Nanobody design against a DUF4242 domain-containing protein from an unclassified Bosea

Target sequence: MLVRLDRATLKRMKRDARVVFPGVCHAQALEAMARGLGASSFNELRDFGRNYGAILWDSDDSEADKFLRIRGASAQPGGLANLVKGHVIDHEAVPGFDVWIRASGARAGANCVK

Starting nanobody, numbered sequentially rather than by an antibody scheme: QVQLQESGGGLVMTGGSLRLSCAVSGRTDSVGAMAWFRQAPGKEREFVSGMNFVRGSTYSADSVKDRFTISRDKTKNTVYLQMNSLKPEDTAVYYCAASQYSAKGAFEYEQFYQYWGQGTQVTVSS

Predicted structure:
């Protein structure tokens, strides 16, 4: 799914990360969020969002769960899915990003016989 | 600020092997991922294989995953593509690409990569 990372969305997600990832400090909650979304750090996630406006998430929480478990913590039920709820976008609705996603989809499906 | 140079292309017989190299220079510490793409005449450029420098994971297109292997020399900031069991369908210009990012799930998209090499021709004959 495509998760929105504009400035307003990221601000809301940062606030909600403390609720979804309890038992760690706020900075660690942000790192758990970033790793769950597929970035290597929160700084990368923020900069990626500034440049691309969204991130492709595979619905796999394992990196966030690993980060928390090492620190004796675990995510709330629903985990990262609850954090991104309301921030998932239809990739057809984001023009610049739609071109990027549509070109990739066309490569995979439309170009099998040319 | 990051420069890529491919080498190792050439003419090879069907069933043969070839190893491509991609040397990275400039701000090499800012590279989070690298990949190989290829473009056959009259076709769009397509993802071949990539590597995440932070996680160490590798990814390959289904059409090459059993024949091509991407690897890295950490000390030289050089990435290799070992191509085995080559077929005429593998004939293309091969491009090395680099990204400042290591974000999961984006490696097959051209827009993920900010830096591109000039390409090296691989020709597989019967």

All structures and effects here come from a prediction model rather than measurement, and real binding may differ.

With the starting nanobody as the reference, what does p.Tyr101Asn in its CDR3 do?

Prediction: The change is damaging. Tyr101 lies against the target's helical residues Glu44, Asp47, Phe48 and Tyr52 and hydrogen-bonds to Asp47 and Asn51. The mutant cannot be placed reliably, perhaps because asparagine is too short to cover that surface.

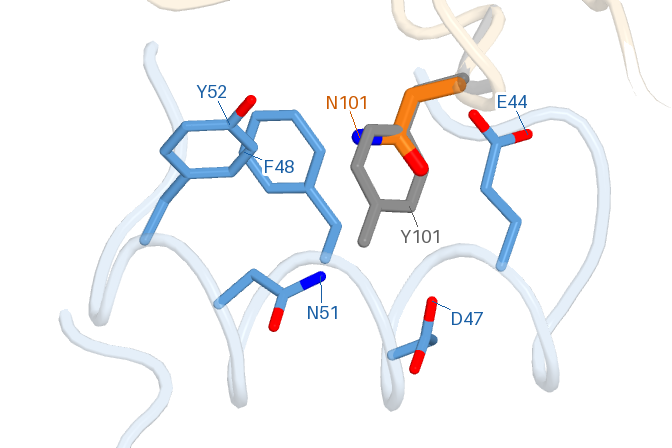
The p.Tyr101Asn change, with the old side chain in gray, the new one in orange, and target residues including Asp47, Phe48 and Tyr52 in blue. Here and below, any dashes link polar atoms that lie close in one sampled model; the discussion ignores those that don't recur across predictions.

How does p.Tyr101Asp compare with the reference?

Prediction: This mutant is severely damaging, and its position on the target is uncertain. Aspartate gives up the same ring and would also bring a negative charge near the target's Glu44 and Asp47, which may explain why it fares worse than asparagine.

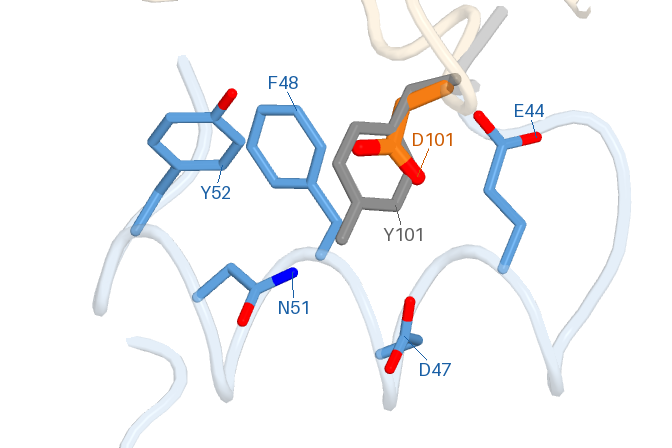
The p.Tyr101Asp change beside the target's Glu44, Asp47 and Phe48.

What follows from p.Ala103Val, also in CDR3?

Prediction: The change is strongly advantageous and becomes part of the reference. Ala103 touches the target's Phe48 and makes a backbone hydrogen bond to Glu44. Valine loses that bond but nestles among Ala39, Glu44, Phe48 and Ile55, suggesting that its extra methyl groups fill a largely nonpolar hollow that alanine leaves partly empty.

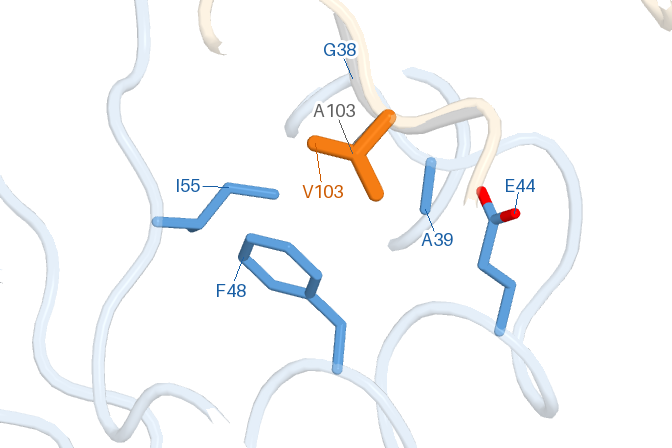
The p.Ala103Val change among the target's Ala39, Glu44, Phe48 and Ile55.

Next door in the loop, what is the effect of p.Ser102Asn?

Prediction: It is highly damaging. Ser102 hydrogen-bonds to the target's Ser40 and Glu44, and its backbone also bonds to Glu44. Asparagine keeps the Ser40 and backbone bonds but loses the side-chain link to Glu44. The nanobody also shifts, and its Val54 in CDR2 leaves the target's Ser40, so the site probably has little room beyond a serine.

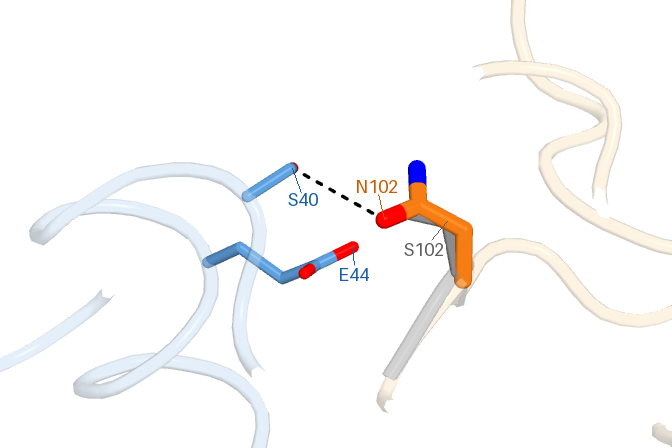
The p.Ser102Asn change with the target's Ser40 and Glu44.

How does the CDR3 change p.Gly105Phe fare?

Prediction: It is tolerated, with no clear gain, and the reference stays as it is. Gly105 only grazes the target's Leu56, whereas phenylalanine rests on Leu56 and Asp58. There seems to be room here, but a nonpolar ring may earn little by covering a charged aspartate.

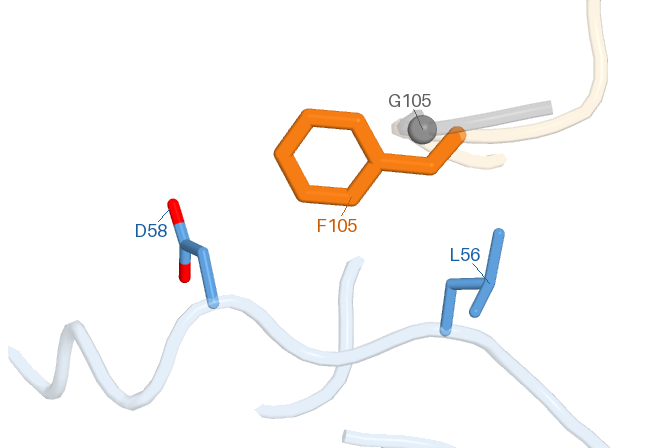
The p.Gly105Phe change near the target's Leu56 and Asp58.

What happens when p.Tyr101Glu and p.Ala106Phe are made together in CDR3?

Prediction: The pair is severely damaging and leaves no dependable model of the complex. In the reference, Tyr101 covers the target's Asp47, Phe48 and Tyr52 and bonds to Asn51, while Ala106 touches the target's Trp100. Another acid at 101 is a plausible cause, given the aspartate result, but the phenylalanine's share is unknown.

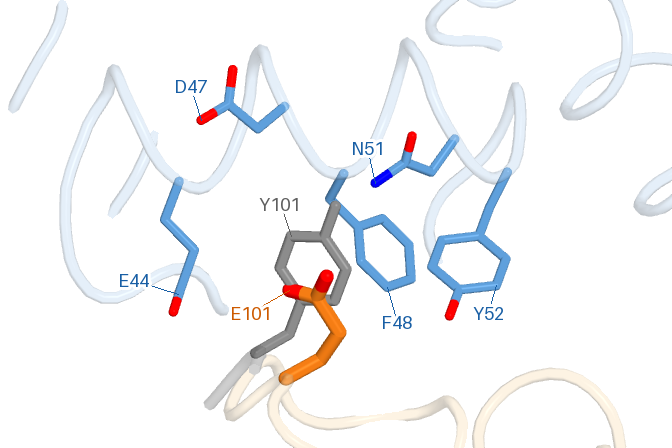
The p.Tyr101Glu change with the target's Glu44, Asp47, Phe48 and Tyr52.

What about the neighboring changes p.Tyr101Phe and p.Ser102Arg in one mutant?

Prediction: Together they are very damaging, and the nanobody finds no convincing position. Phenylalanine keeps the ring at 101 and drops only the hydroxyl, whereas arginine puts a long side chain where serine bonds to the target's Ser40 and Glu44. Crowding at 102 is the likelier explanation, though this mutant cannot separate the changes.

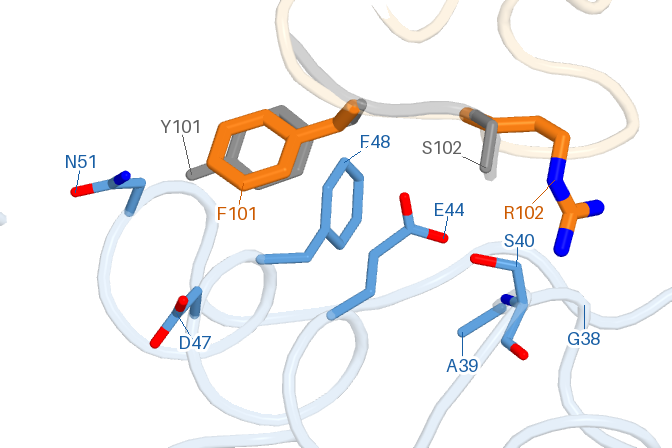
The p.Tyr101Phe and p.Ser102Arg changes near the target's Ser40, Glu44, Asp47 and Phe48.

How does p.Arg55Leu in CDR2 combine with p.Val103Leu in CDR3?

Prediction: The combination is strongly damaging. Arg55 hydrogen-bonds to the target backbone at Gly38 and Ala39, while Leu55 simply leans on the target's Ser40. Leu103 keeps most of valine's contacts but misses the target's Ile55. The nanobody shifts, gaining bonds to Ser40 through its Asn52 and Ser102, while its Tyr109, Gln111 and Phe112 lose their holds on the target's Phe97, Tyr52 and Phe48, respectively. Either change could drive that movement.

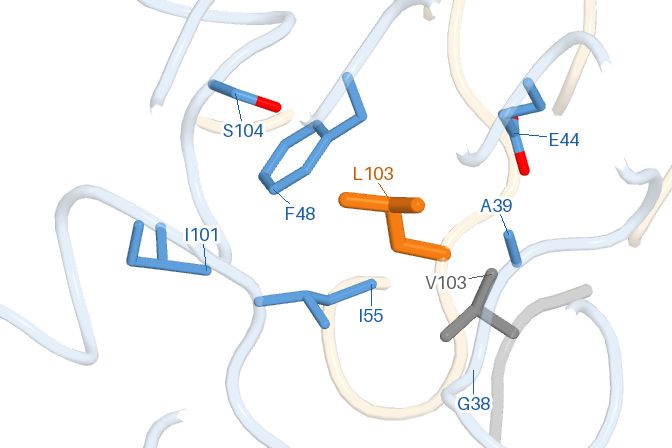
The p.Val103Leu change among the target's Ala39, Glu44, Phe48 and Ile55.

What is expected from p.Val103Trp with p.Phe112Leu, both in CDR3?

Prediction: This mutant is severely damaging, with no trustworthy placement on the target. Val103 and Phe112 both rest on the target's Phe48 in the reference. Tryptophan may overfill the hollow around valine, and leucine removes an aromatic partner for Phe48, but the cost cannot be divided between them.

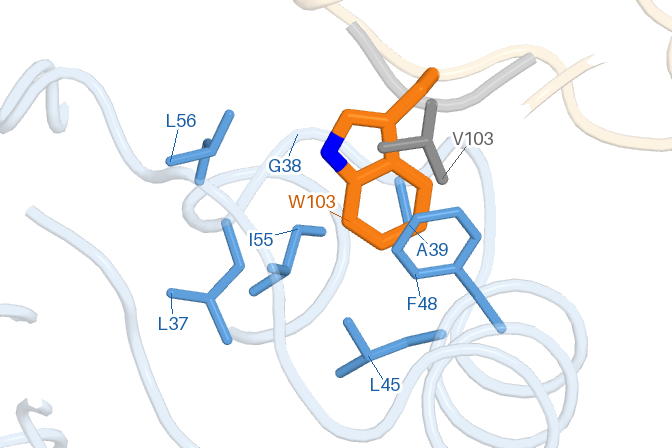
The p.Val103Trp change near the target's Ala39, Phe48 and Ile55.

Returning to position 105, what does p.Gly105Asn do?

Prediction: The change is advantageous, and Asn105 joins Val103 in the reference. Where glycine hardly meets the target, asparagine sits against Leu56 and Asp58 and hydrogen-bonds to the Leu56 backbone and to Asp58. Phenylalanine reaches the same residues without benefit, so the gain probably comes from satisfying these polar groups.

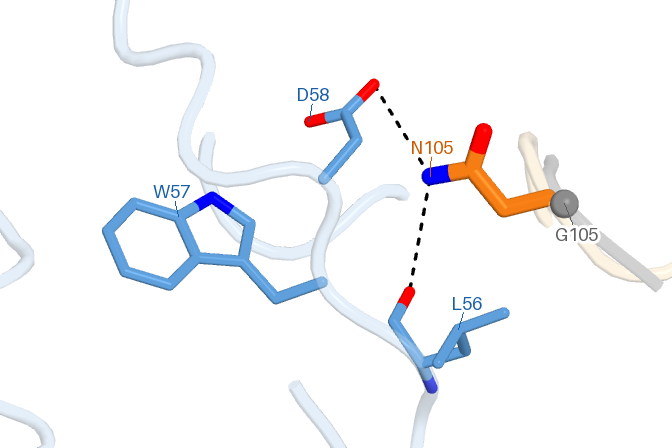
The p.Gly105Asn change with the target's Leu56, Trp57 and Asp58.

Against this reference, how does p.Val103Asn perform?

Prediction: It is damaging. Of valine's partners on the target, Ala39, Glu44, Phe48 and Ile55, asparagine retains only Phe48. The nanobody's Asn105 also loses its bond to the target's Asp58, Tyr109 leaves Trp100, and the Phe112 backbone lets go of Tyr52. A polar amide seems a poor filling for the hollow, even at about the same size.

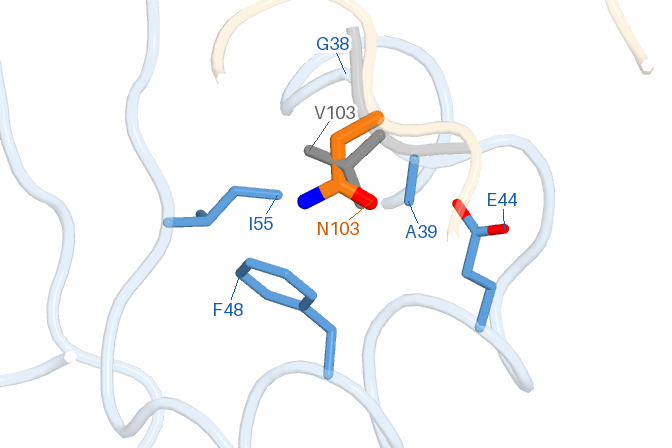
The p.Val103Asn change among the target's Ala39, Glu44, Phe48 and Ile55.

What does p.Tyr101Phe do on its own?

Prediction: The change is tolerated, leaving the reference unaltered. Tyrosine's hydrogen bonds to the target's Asp47 and Asn51 disappear, but phenylalanine lies against Glu44, Asp47, Phe48, Asn51 and Tyr52. The ring therefore appears to matter more than the hydroxyl, which also points to Arg102 as the main problem in the earlier double mutant.

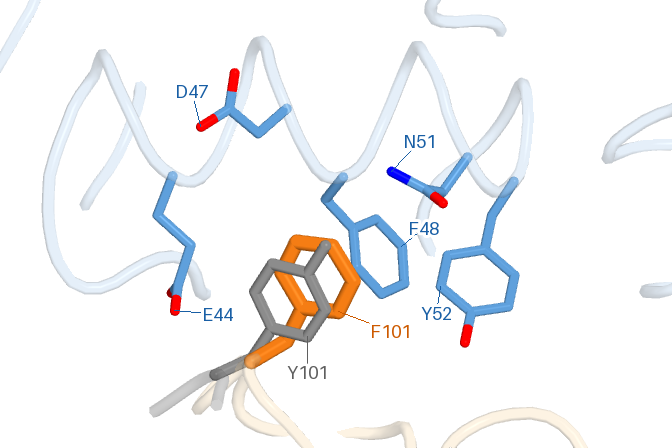
The p.Tyr101Phe change against the target's Asp47, Phe48, Asn51 and Tyr52.

Near the end of CDR3, what is the effect of p.Gln114Asp?

Prediction: This substitution is damaging. Gln114 hydrogen-bonds to the target's Tyr52, which the shorter aspartate scarcely reaches, and the bond from the nanobody's Phe112 backbone to Tyr52 is lost too. Glutamine's length may help hold this end of the loop against the target.

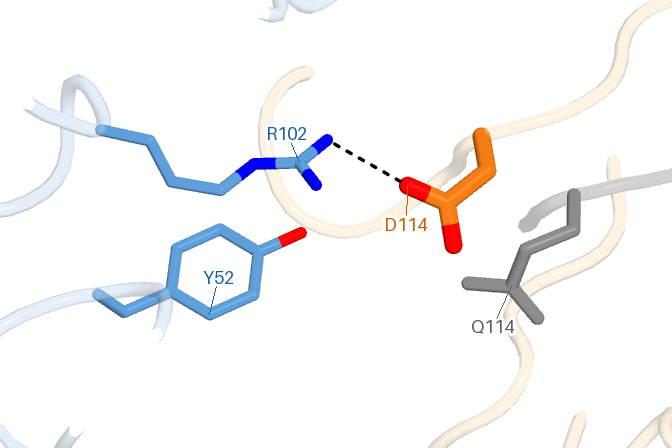
The p.Gln114Asp change near the target's Tyr52 and Arg102.

How do p.Ser102Asn and p.Lys104Asn fare together in CDR3?

Prediction: They are highly damaging. Asn102 keeps the backbone bond to the target's Glu44 but not serine's side-chain bonds to Ser40 and Glu44. Asn104 preserves lysine's contact and backbone bond with the target's Gly38 but cannot replace its salt bridges to Asp58 and Asp60. The nanobody's Arg55 switches from the backbone of Gly38 to that of Arg35, and Tyr109 and Phe112 lose their links to the target's Trp100 and Tyr52. Since p.Ser102Asn is already very costly alone, the worth of the salt bridges remains unsettled.

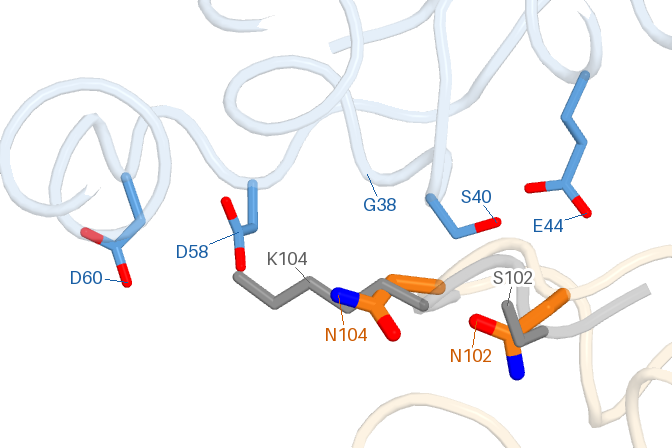
The p.Ser102Asn and p.Lys104Asn changes with the target's Ser40, Glu44, Asp58 and Asp60.

What results from pairing the CDR3 changes p.Ala106His and p.Gln111Ala?

Prediction: The pair is advantageous, and both changes enter the reference. Ala106 touches only the target's Trp100, whereas histidine settles among Phe48, Ile55, Leu56 and Phe97 and hydrogen-bonds to the Leu56 backbone. Ala111 retains glutamine's backbone bond to the target's Tyr52 and adds contact with the target's Ile101. In exchange, the nanobody's Asn105 no longer rests on Leu56, nor Tyr109 on Trp100. A ring that can also hydrogen-bond plausibly suits this nonpolar patch edged by backbone, but neither change is tested alone.

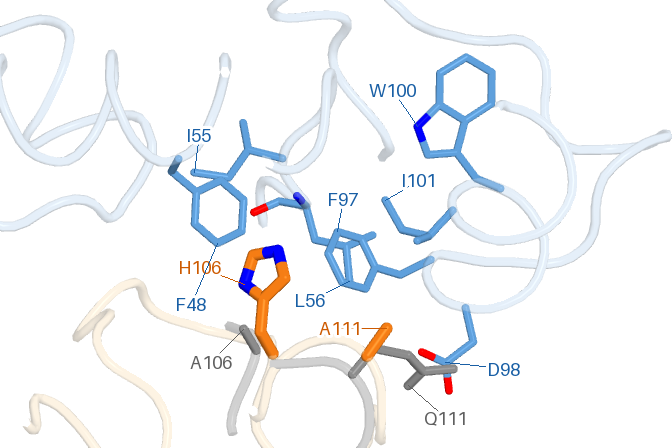
The p.Ala106His and p.Gln111Ala changes with the target's Phe48, Ile55, Leu56, Phe97 and Ile101.

What does p.Tyr109Glu, in the middle of CDR3, do to this reference?

Prediction: The change is severely damaging, and the complex can no longer be modelled with confidence. Tyr109 lies across the target's Leu56, Phe97 and Asp98. Glutamate would strip the ring from the nonpolar residues and put a like charge beside Asp98, and both effects may contribute.

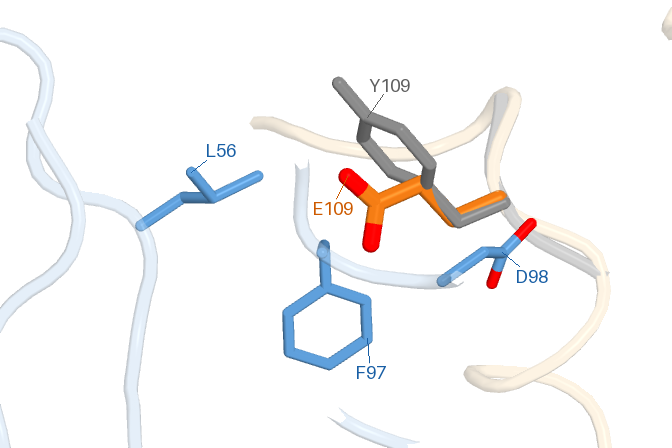
The p.Tyr109Glu change beside the target's Leu56, Phe97 and Asp98.

What is the outcome of p.Ser102Met?

Prediction: It is strongly damaging, with no well-defined position for the nanobody. Methionine is longer than serine and lacks the hydroxyl that bonds to the target's Ser40 and Glu44. Together with the asparagine and arginine mutants, this suggests a tight polar site.

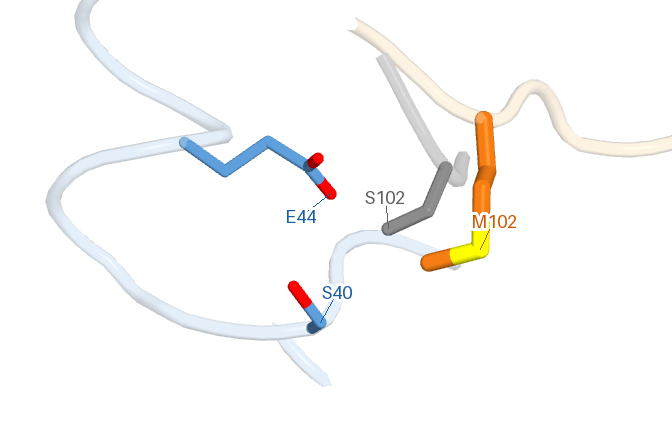
The p.Ser102Met change with the target's Ser40 and Glu44.

How does a mutant carrying p.Tyr101Met and p.Tyr113Met in CDR3 compare?

Prediction: The double change is very damaging and yields no credible arrangement of the two proteins. Tyr101 covers the target's Asp47, Phe48 and Tyr52 and bonds to Asp47, while Tyr113 only brushes Tyr52. Losing the flat ring at 101 would fit the earlier results, although Tyr113 could matter by supporting the loop's shape.

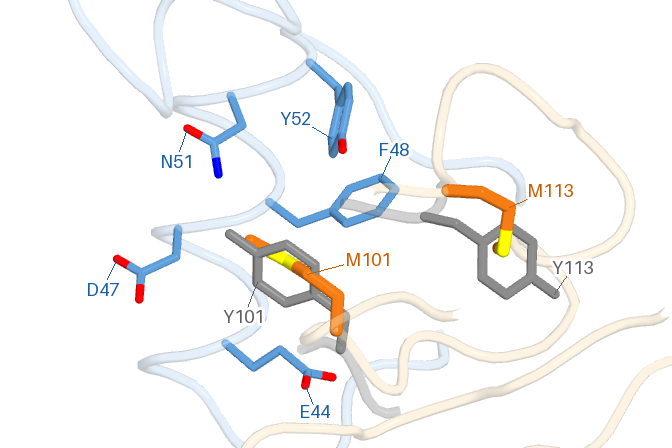
The p.Tyr101Met and p.Tyr113Met changes near the target's Asp47, Phe48 and Tyr52.

What does p.Val103Tyr do?

Prediction: This change is severely damaging. Tyrosine keeps contact with the target's Ala39 and Ile55 and reaches Gly38, but it abandons Glu44 and Phe48, and the nanobody's Asn105 loses its bond to Asp58. The ring is probably too large to sit where valine does.

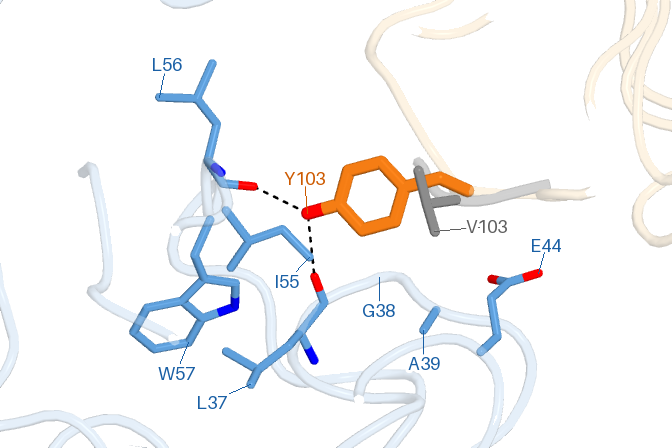
The p.Val103Tyr change near the target's Gly38, Ala39, Glu44 and Ile55.

The best design overall carries p.Ala103Val, p.Gly105Asn, p.Ala106His and p.Gln111Ala. It is predicted to be a large improvement on the start, with a confidently modelled interface.

Final sequence: QVQLQESGGGLVMTGGSLRLSCAVSGRTDSVGAMAWFRQAPGKEREFVSGMNFVRGSTYSADSVKDRFTISRDKTKNTVYLQMNSLKPEDTAVYYCAASQYSVKNHFEYEAFYQYWGQGTQVTVSS

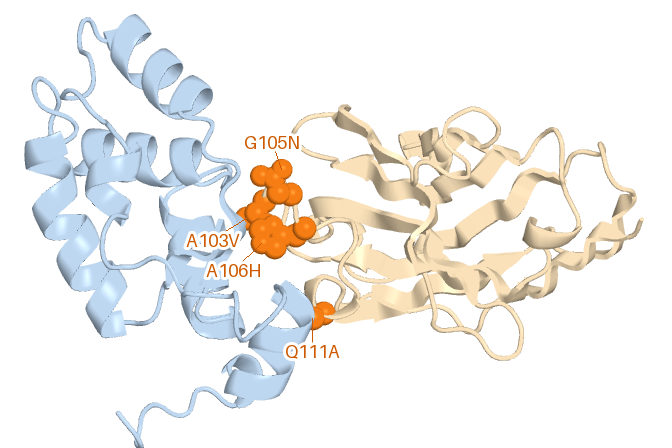
The whole final complex, with the target in pale blue, the nanobody in pale orange and side chains that differ from the start as orange spheres.

For this target, the predictions favor an interface carried by CDR3 and centered on the target's Phe48. The nanobody's core positions call for an aromatic ring at 101, either tyrosine or phenylalanine, a small hydrogen-bonding serine at 102, and a compact nonpolar valine at 103. Farther along, they favor asparagine at 105 to engage the target's Asp58, histidine at 106 paired with alanine at 111, tyrosine at 109 over the target's Leu56 and Phe97, and glutamine at 114 to reach its Tyr52. The nanobody's Arg55, Lys104 and Phe112 also make well-matched contacts, though each is changed only alongside another residue.

The predictions argue against acidic side chains at 101, 109 and 114, losing the ring at 101, enlarging 102, and placing a polar or bulky residue at 103.